Biochemist: The target is a DUF7480 domain-containing protein from Enterobacteriaceae: MSRKGNDVCMSIHDARDYQPADMGINLRGTPPKEKEFSFSPDLKIVDGALCIPPSYYHFMDGNKYIVEFALHSENNKDEPRNYVVGIGINNTQVYNFPLSDREISRPYGSIDVSE

The starting antibody Fv, numbered sequentially along each chain, is: VH: DVQLQESGPSLVKPSQTLSLTCSVTGDSSRFPYWSWIRKFPGNRLEYMGYVSRSGYSLYNPSLKSRISITRDTSKNQYYLDLNSVTTEDTATYYCANLDEDYWGQGTLVTVSA VL: DIVLTQSPATLSVTPGNSVSLSCRASQSVRELLHWYQQKSHESPRLLIKFVSTLESGIPSRFSGSGSGTDFTLSINSVETEDFGMYFCQQSYSWPLTFGGGTKLEIK

Predicted structure:
Amino acid sequence: MSRKGNDVCMSIHDARDYQPADMGINLRGTPPKEKEFSFSPDLKIVDGALCIPPSYYHFMDGNKYIVEFALHSENNKDEPRNYVVGIGINNTQVYNFPLSDREISRPYGSIDVSE
Amino acid sequence: DVQLQESGPSLVKPSQTLSLTCSVTGDSSRFPYWSWIRKFPGNRLEYMGYVSRSGYSLYNPSLKSRISITRDTSKNQYYLDLNSVTTEDTATYYCANLDEDYWGQGTLVTVSA
Amino acid sequence: DIVLTQSPATLSVTPGNSVSLSCRASQSVRELLHWYQQKSHESPRLLIKFVSTLESGIPSRFSGSGSGTDFTLSINSVETEDFGMYFCQQSYSWPLTFGGGTKLEIK
């Protein structure tokens, strides 16, 4: 995890042609039925990095967020890659925090966590 | 209130394609994943796969060569196609959102000559 | 695939008595084990998520315990509305799998 300018960026290992298919950014502890997701996020992976600009989402200092997303490949349509990442902001610095099994658990395949 | 209802034929002949529709009503805008599960005679449940609201799917490997799960977001409908069915595909088929525990009523599909 | 083995296949009980239902996994599913109830002519209903967390609206006579590979659903003072099928389900590894079920019936 890093902050590049005002963007919050995540490294994506072996990205190939994968790009975001959906994205949810919610405060840690948001009840499941209150979570928000975008199903056509205007974000791209560039040079193995997925960067979230403030225009897409404004991360507030002192908060902890759970960022959930799936990556889709046109060349591997039935092999989505799912990620769930804990991101905190402290004195404008972005840091990663560990998530519990319950926060990572999804019904739809393996989940990768990256920094 | 989110409600799910399965629809489609109750009788399908062997070697044909089983096609079902899941119609979702109520506010489903937050729910990303919609699943199909079936229950065989003898009460065995099988998770078949899902489609996301953005359109990608993941299937149980046991069905991967025969299954397609798709969606039409404008109609708020999710579809199951199972190809080349045999009598062993006779089951009650459910659509569901497992994250919020929403299930359709289930529809019995009998595969018989 | 992770196989979930439920026992017994059928459990006969007189209302008012307590029962325990077993679910064993072929490999660890950590705490990602859930319990569903399905009554005749109804859809499955989630009772317990993550081993021991009761779903909203589920009576407190239901409880869950266990970890890793061995899990138990307990029902204190069974009521007539509790008769039906019970399934465990794991969400640790794809594909999701269900146990074979335990039928709870009146003795």

Structural biologist: Every structure and binding outcome here is a computational prediction, not an assay result.

Biochemist: How does the mutant VH S57→G / VL E31→M fare?

Structural biologist: It scores level with the starting design, which remains the running best. Methionine gives up VL E31's salt bridge to target R102, but also removes a negative charge beside target D101, so the effects may cancel. VH 57 only grazes the target either way.

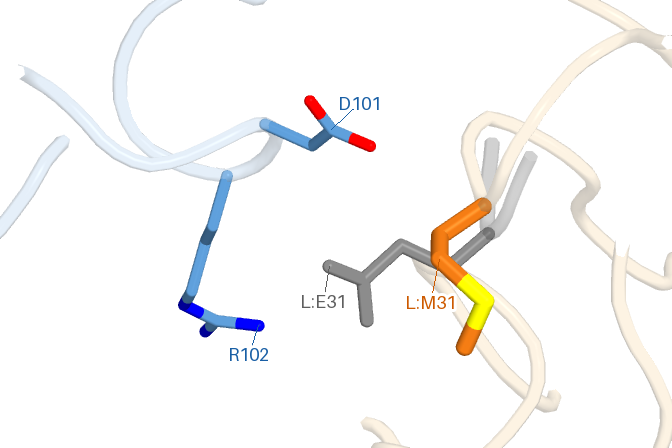
VL E31→M beside target D101 and R102, with the old side chain gray, the new one orange and target residues blue. These views use one predicted model apiece and draw its polar contacts as dashes; the text counts only contacts that most of the models share.

Biochemist: What about VH L98→S / VL S91→D?

Structural biologist: This scores above the start and becomes the running best. VL S91 hydrogen-bonded to target S105; aspartate instead forms a salt bridge with target R106 and a backbone hydrogen bond to S110. VH 98, previously without steady contact, gains a backbone hydrogen bond to R106. The pose shifts, bringing VH P32 against target P107 and Y108. Engaging R106 probably helps, though neither mutation is isolated.

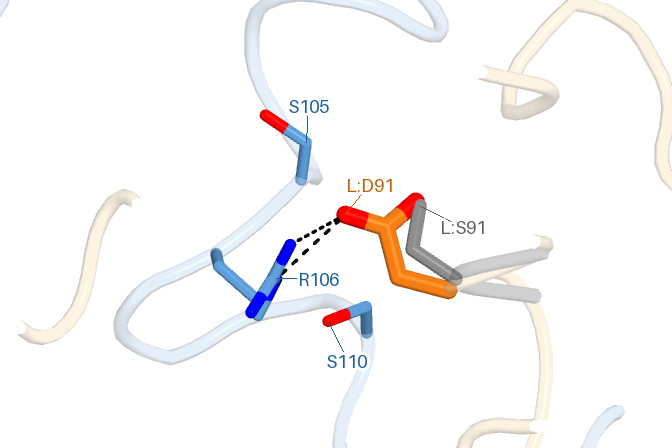
VL S91→D with target S105, R106 and S110.

Biochemist: And VL L32→Q / VL W94→F?

Structural biologist: The pair scores below the running best. VL L32 lay against target D101 and S105, whereas glutamine makes only glancing contact. The smaller ring at VL 94 trades target I111 for Y108, and the pose moves, pulling VH P32 off target P107 and Y108.

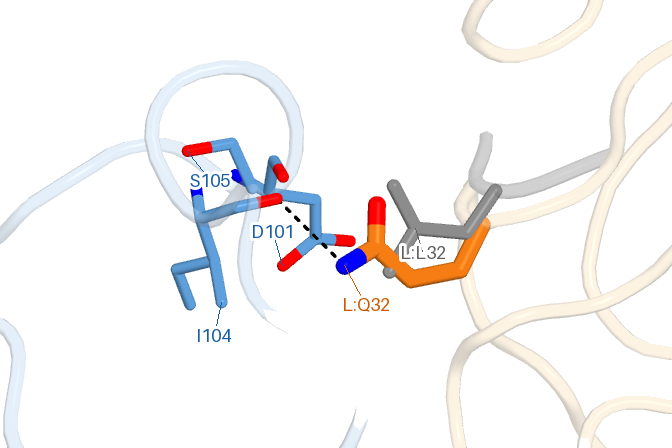
VL L32→Q with target D101, I104 and S105.

Biochemist: Suppose the mutant is VH L58→R / VL L32→Q?

Structural biologist: That ties with the running best, so neither mutation is kept. Arginine rests on target P80 as leucine did, presumably using its hydrocarbon stem. Here VL Q32 hydrogen-bonds to the backbone of target D101 and I104, perhaps compensating for leucine's packing.

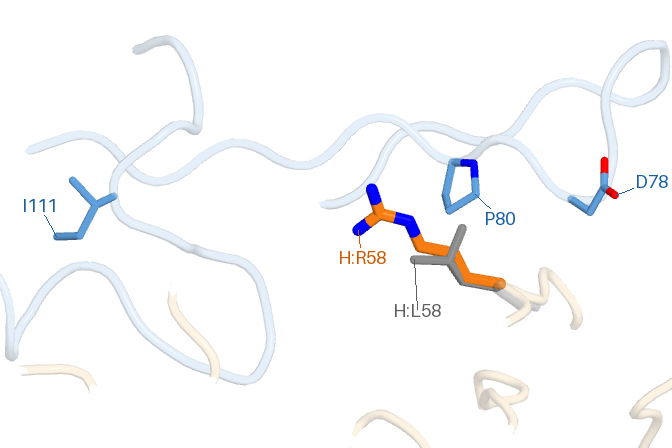
VH L58→R with target D78, P80 and I111.

Biochemist: What comes of VH R30→H / VH L58→M / VL L96→M?

Structural biologist: No real change. VH R30 only skimmed the target, while histidine hydrogen-bonds to the backbone of target K33 and K35, without apparent benefit. The methionines preserve the leucines' contacts, VH 58 with target P80 and VL 96 with target R106.

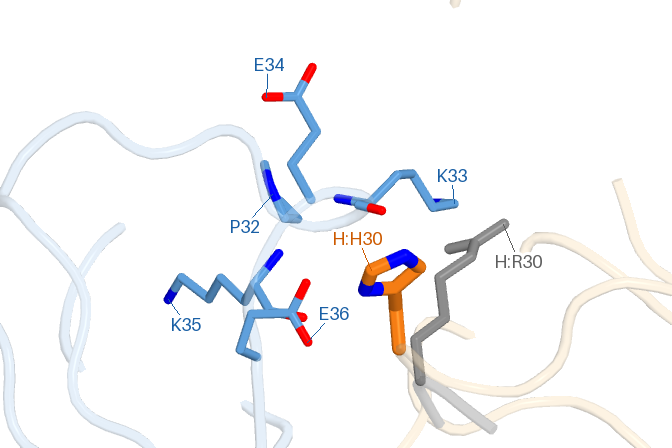
VH R30→H beside target residues P32 through E36.

Biochemist: How about VL S52→G / VL D91→E?

Structural biologist: It scores below the running best. VL 52 had little contact to lose. Glutamate keeps the charge at VL 91 yet loses the salt bridge to target R106 and the hydrogen bond to S110, suggesting that one extra methylene misplaces the carboxylate.

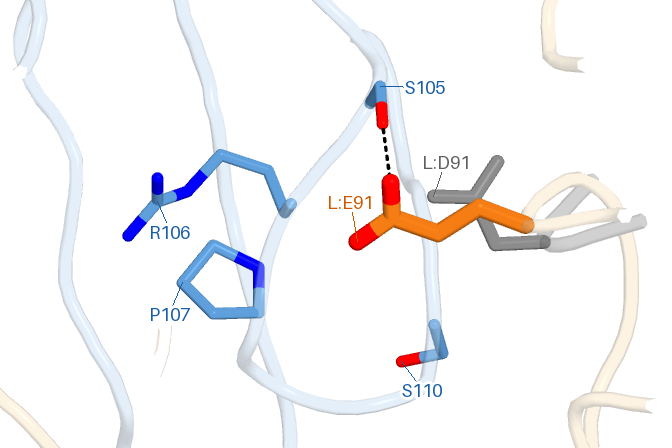
VL D91→E with target S105, R106, P107 and S110.

Biochemist: And VL F50→Y / VL D91→P?

Structural biologist: This mutant also scores below the running best. Proline has neither a charge nor a backbone NH, and VL 91 loses its hold on target R106 and S110. Tyrosine at VL 50 keeps target R102 but loses S105, and the pose shifts.

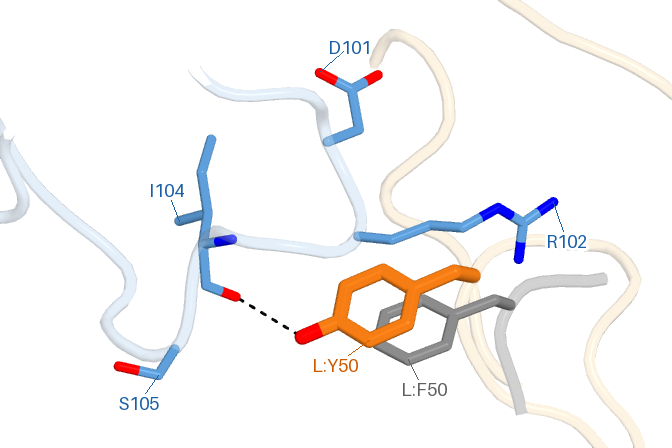
VL F50→Y with target D101, R102, I104 and S105.

Biochemist: What does VH S52→A / VH L58→R / VL W94→F do?

Structural biologist: It comes out even with the running best. VH 52 loses only a faint contact with target D22, and VH R58 still covers target P80. Phenylalanine at VL 94 lets go of target I111, evidently tolerable in this combination.

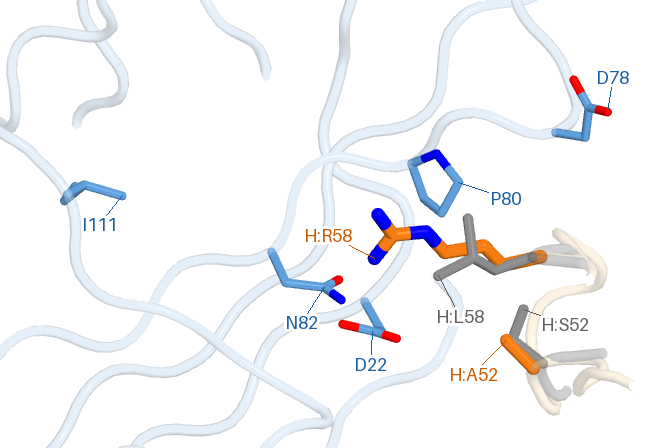
VH L58→R / VH S52→A with target D22, D78, P80, N82 and I111.

Biochemist: What about exchanging aromatics, VH Y50→W / VH Y56→F?

Structural biologist: That scores far below the running best. Without its hydroxyl, VH 56 cannot hydrogen-bond to target D22, although the ring still meets A21, A70, H72 and P80. The bulkier VH 50 moves from target I111 to P80. Both VH E100 and VL D91 lose salt bridges to target R106, so the disturbance appears to spread.

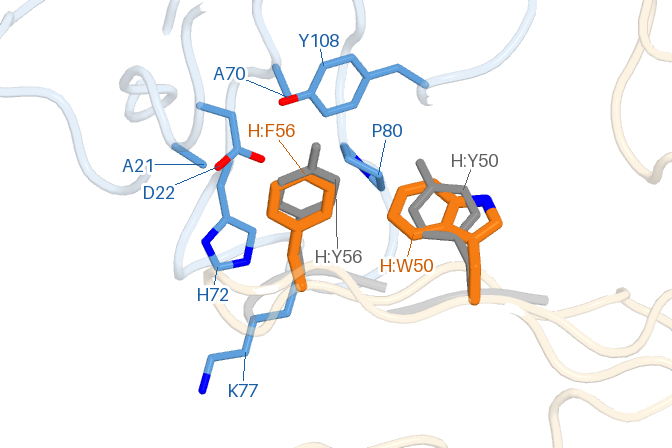
VH Y56→F / VH Y50→W with target A21, D22, A70, H72, P80 and Y108.

Biochemist: And VH S29→Y / VH Y33→H / VL L96→F?

Structural biologist: The trio scores below the running best. VH 29 stays marginal, VH 33 keeps target P107, and VL 96 adds target S110 to its R106 contact. VL W94 loses target I111, but the contacts offer no clear explanation.

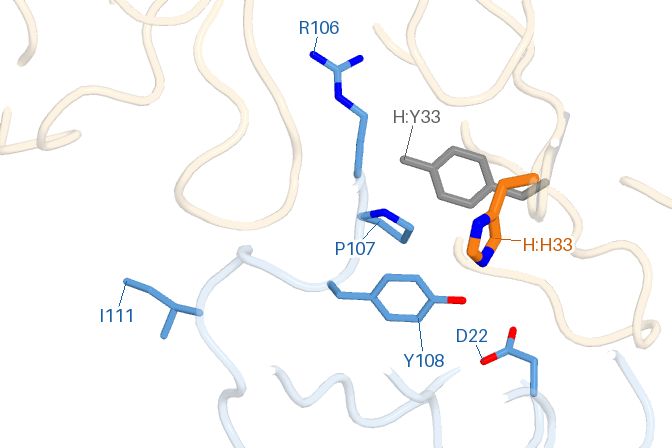
VH Y33→H with target R106, P107, Y108 and I111.

Biochemist: How does VH F31→I / VH S52→A / VH L58→R do?

Structural biologist: It scores above the running best and takes its place. Local contacts hardly change: VH 31 brushes target F39, VH 52 brushes D22, and VH 58 stays on P80. Elsewhere, VH K64 gains a salt bridge to target E79, VH R30 hydrogen-bonds to target K35's backbone, and VL L96 reaches target I111. The benefit may therefore be indirect, with no single mutation clearly responsible.

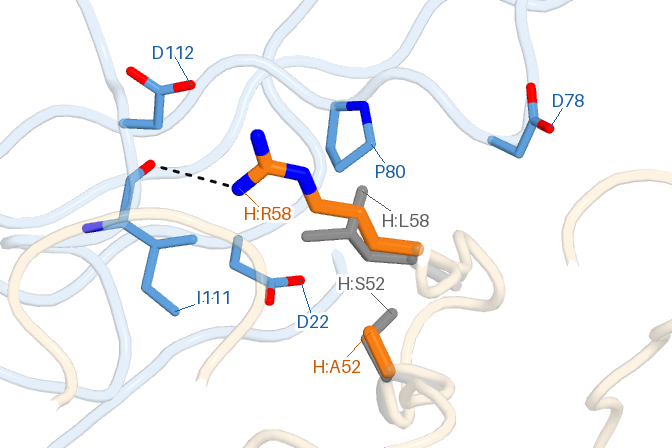
VH L58→R / VH S52→A with target D22, D78, P80, I111 and D112.

Biochemist: What of adding charges, VH Y33→R / VH S54→D / VH S57→E?

Structural biologist: This scores far below the new running best, and the complex cannot be modelled reliably. Previously, VH Y33 lay on target P107, VH S54 hydrogen-bonded to target D22, and VH S57 skirted target D78 and E79. The new acids might be repelled by those carboxylates, but that is conjecture.

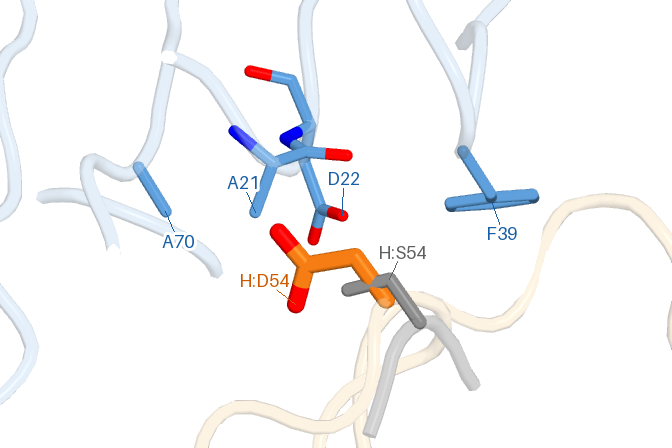
VH S54→D laid onto the earlier design's pose, with target A21, D22, F39 and A70.

Biochemist: And VH S98→L / VL D91→S / VL W94→F?

Structural biologist: The result scores below the running best. The two reversions remove VH 98's hydrogen bond and VL 91's salt bridge to target R106, while VL 94 leaves target I111. That again suggests R106 matters, though the third mutation confounds the comparison.

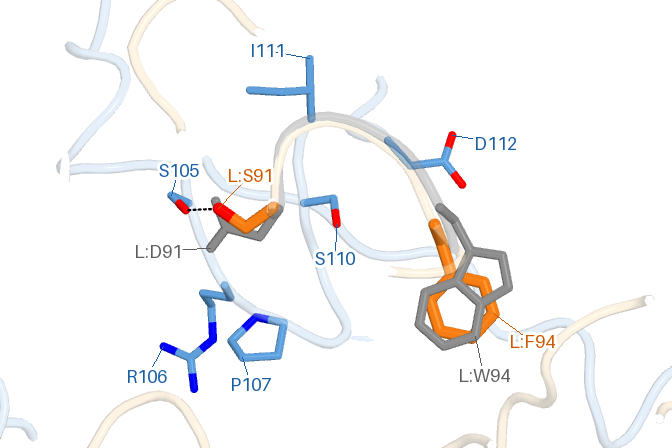
VL D91→S / VL W94→F with target S105, R106, P107, S110, I111 and D112.

Biochemist: What happens with VH Y56→Q / VL F50→I / VL Y92→R?

Structural biologist: It scores below the running best. Glutamine at VH 56 hydrogen-bonds to target H72 and the K77 backbone but abandons A21, D22 and A70; new polar bonds may not replace a broad ring. VL 50 keeps target R102 but loses S105, and VL 92 remains peripheral.

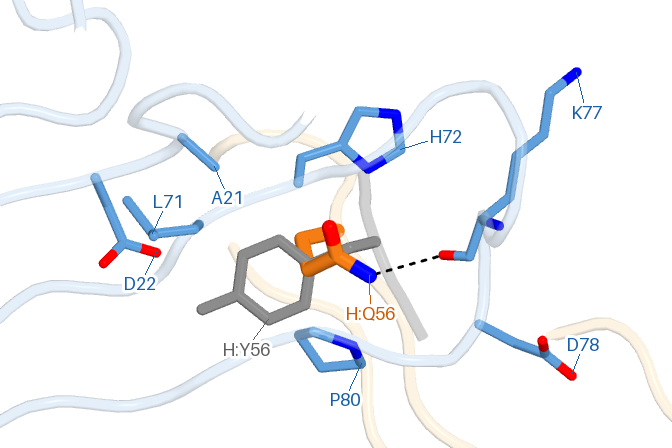
VH Y56→Q with target A21, D22, H72, K77 and P80.

Biochemist: And VH Y56→K / VL S93→G / VL L96→I?

Structural biologist: That mutant scores far below the running best. Of the tyrosine's partners, lysine retains only target H72, and it does not pair with D22 despite the opposite charge. VL 93 loses its faint contacts, and VL 96 keeps target R106 but releases I111.

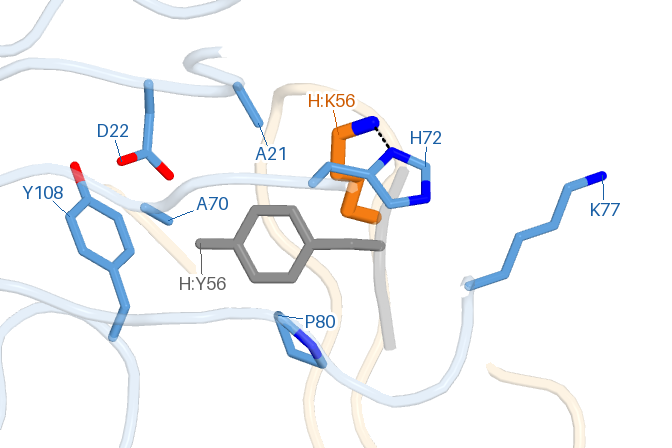
VH Y56→K with target A21, D22, A70, H72 and P80.

Biochemist: How about the shorter side chains of VH R58→S / VL L32→N?

Structural biologist: Together they score far below the running best. Serine still touches target P80, but asparagine loses VL L32's packing against target D101, S105 and S110. VH S54 and VH S98 also lose hydrogen bonds to target D22 and R106, respectively. Either shortening could loosen the fit.

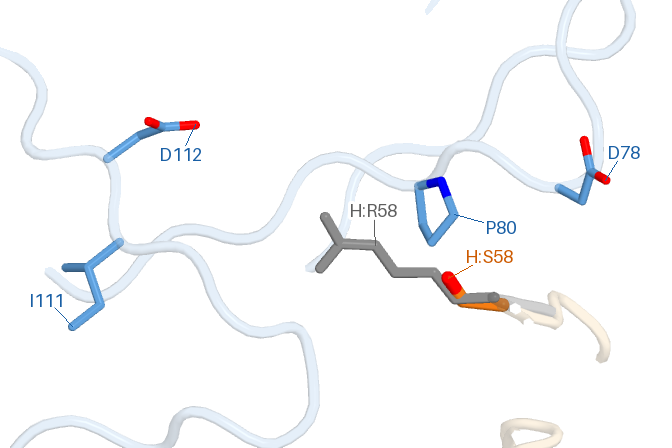
VH R58→S with target D78, P80, I111 and D112.

Biochemist: What does VL L32→Q / VL W94→F do on this background?

Structural biologist: Once more it scores below the running best. VL 32 loses its packing, VL 94 leaves target I111, and the pose shifts. Each mutation has appeared without the other in a mutant that tied, so losing both large hydrophobic side chains together may be the problem.

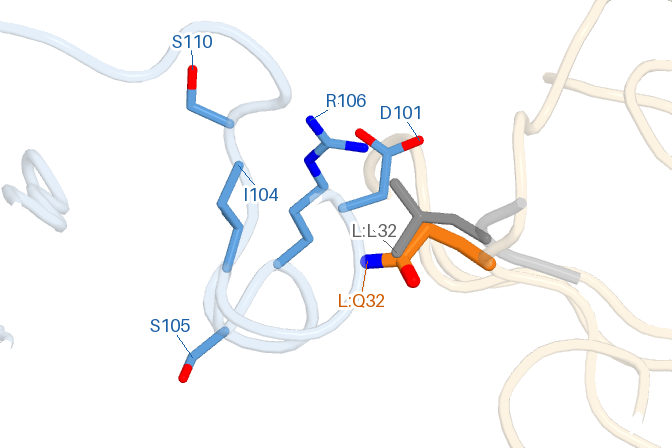
VL L32→Q with target D101, I104, S105, R106 and S110.

Biochemist: And VH R30→Q / VH P32→L / VL L32→H?

Structural biologist: It scores on a par with the running best, which stands. VH 30 loses a salt bridge to target E36 but hydrogen-bonds to F37's backbone. VH 32 keeps target F37 and F39 while losing P107 and Y108. Histidine at VL 32 both packs against and hydrogen-bonds to target D101 and I104, perhaps offsetting those losses.

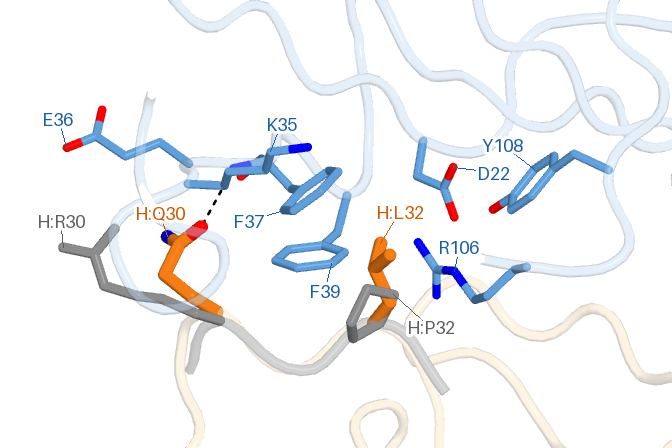
VH P32→L / VH R30→Q with target K35, E36, F37, F39 and Y108.

Biochemist: Which design is best overall?

Structural biologist: The one carrying VH F31→I / VH S52→A / VH L58→R / VH L98→S / VL S91→D. It scores far above the start, with a confidently predicted interface: VH: DVQLQESGPSLVKPSQTLSLTCSVTGDSSRIPYWSWIRKFPGNRLEYMGYVARSGYSRYNPSLKSRISITRDTSKNQYYLDLNSVTTEDTATYYCANSDEDYWGQGTLVTVSA VL: DIVLTQSPATLSVTPGNSVSLSCRASQSVRELLHWYQQKSHESPRLLIKFVSTLESGIPSRFSGSGSGTDFTLSINSVETEDFGMYFCQQDYSWPLTFGGGTKLEIK

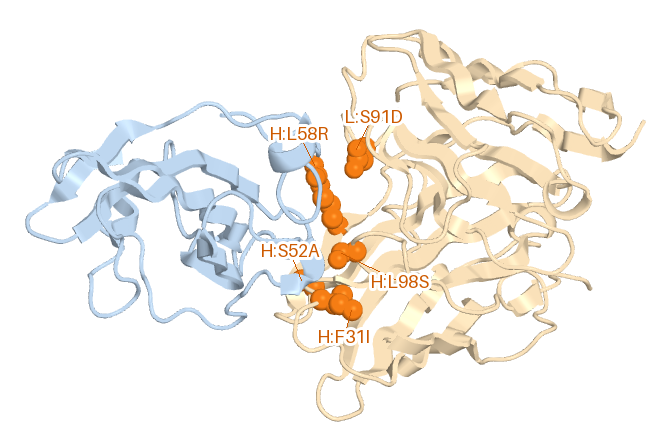
The whole final complex, with the target pale blue, the binder pale orange and side chains that differ from the start as orange spheres.

Biochemist: So what does this target want from a binder?

Structural biologist: The predictions favor surrounding target R106, with aspartate at VL 91, serine at VH 98 and a further salt bridge from VH E100. They also favor tyrosine at VH 56, its ring spanning target A21, A70, H72 and P80, with both it and VH S54 hydrogen-bonding to target D22.

Around these, they favor hydrophobic packing from VL W94 and VL L96 on target I111, VL F50 on target R102 and S105, and VH P32 and VH Y33 on target P107. VH 58 accepts leucine, methionine or arginine over target P80. VL 32 seems to need either leucine's packing or a polar side chain that reaches the backbone of target D101 and I104.

They disfavor replacing VL D91, even with glutamate, replacing VH Y56, pairing VL Q32 with VL F94, shortening VH 58 and VL 32 together, and possibly placing acids near target D22, D78 and E79. These preferences are inferred from mutations made in combination.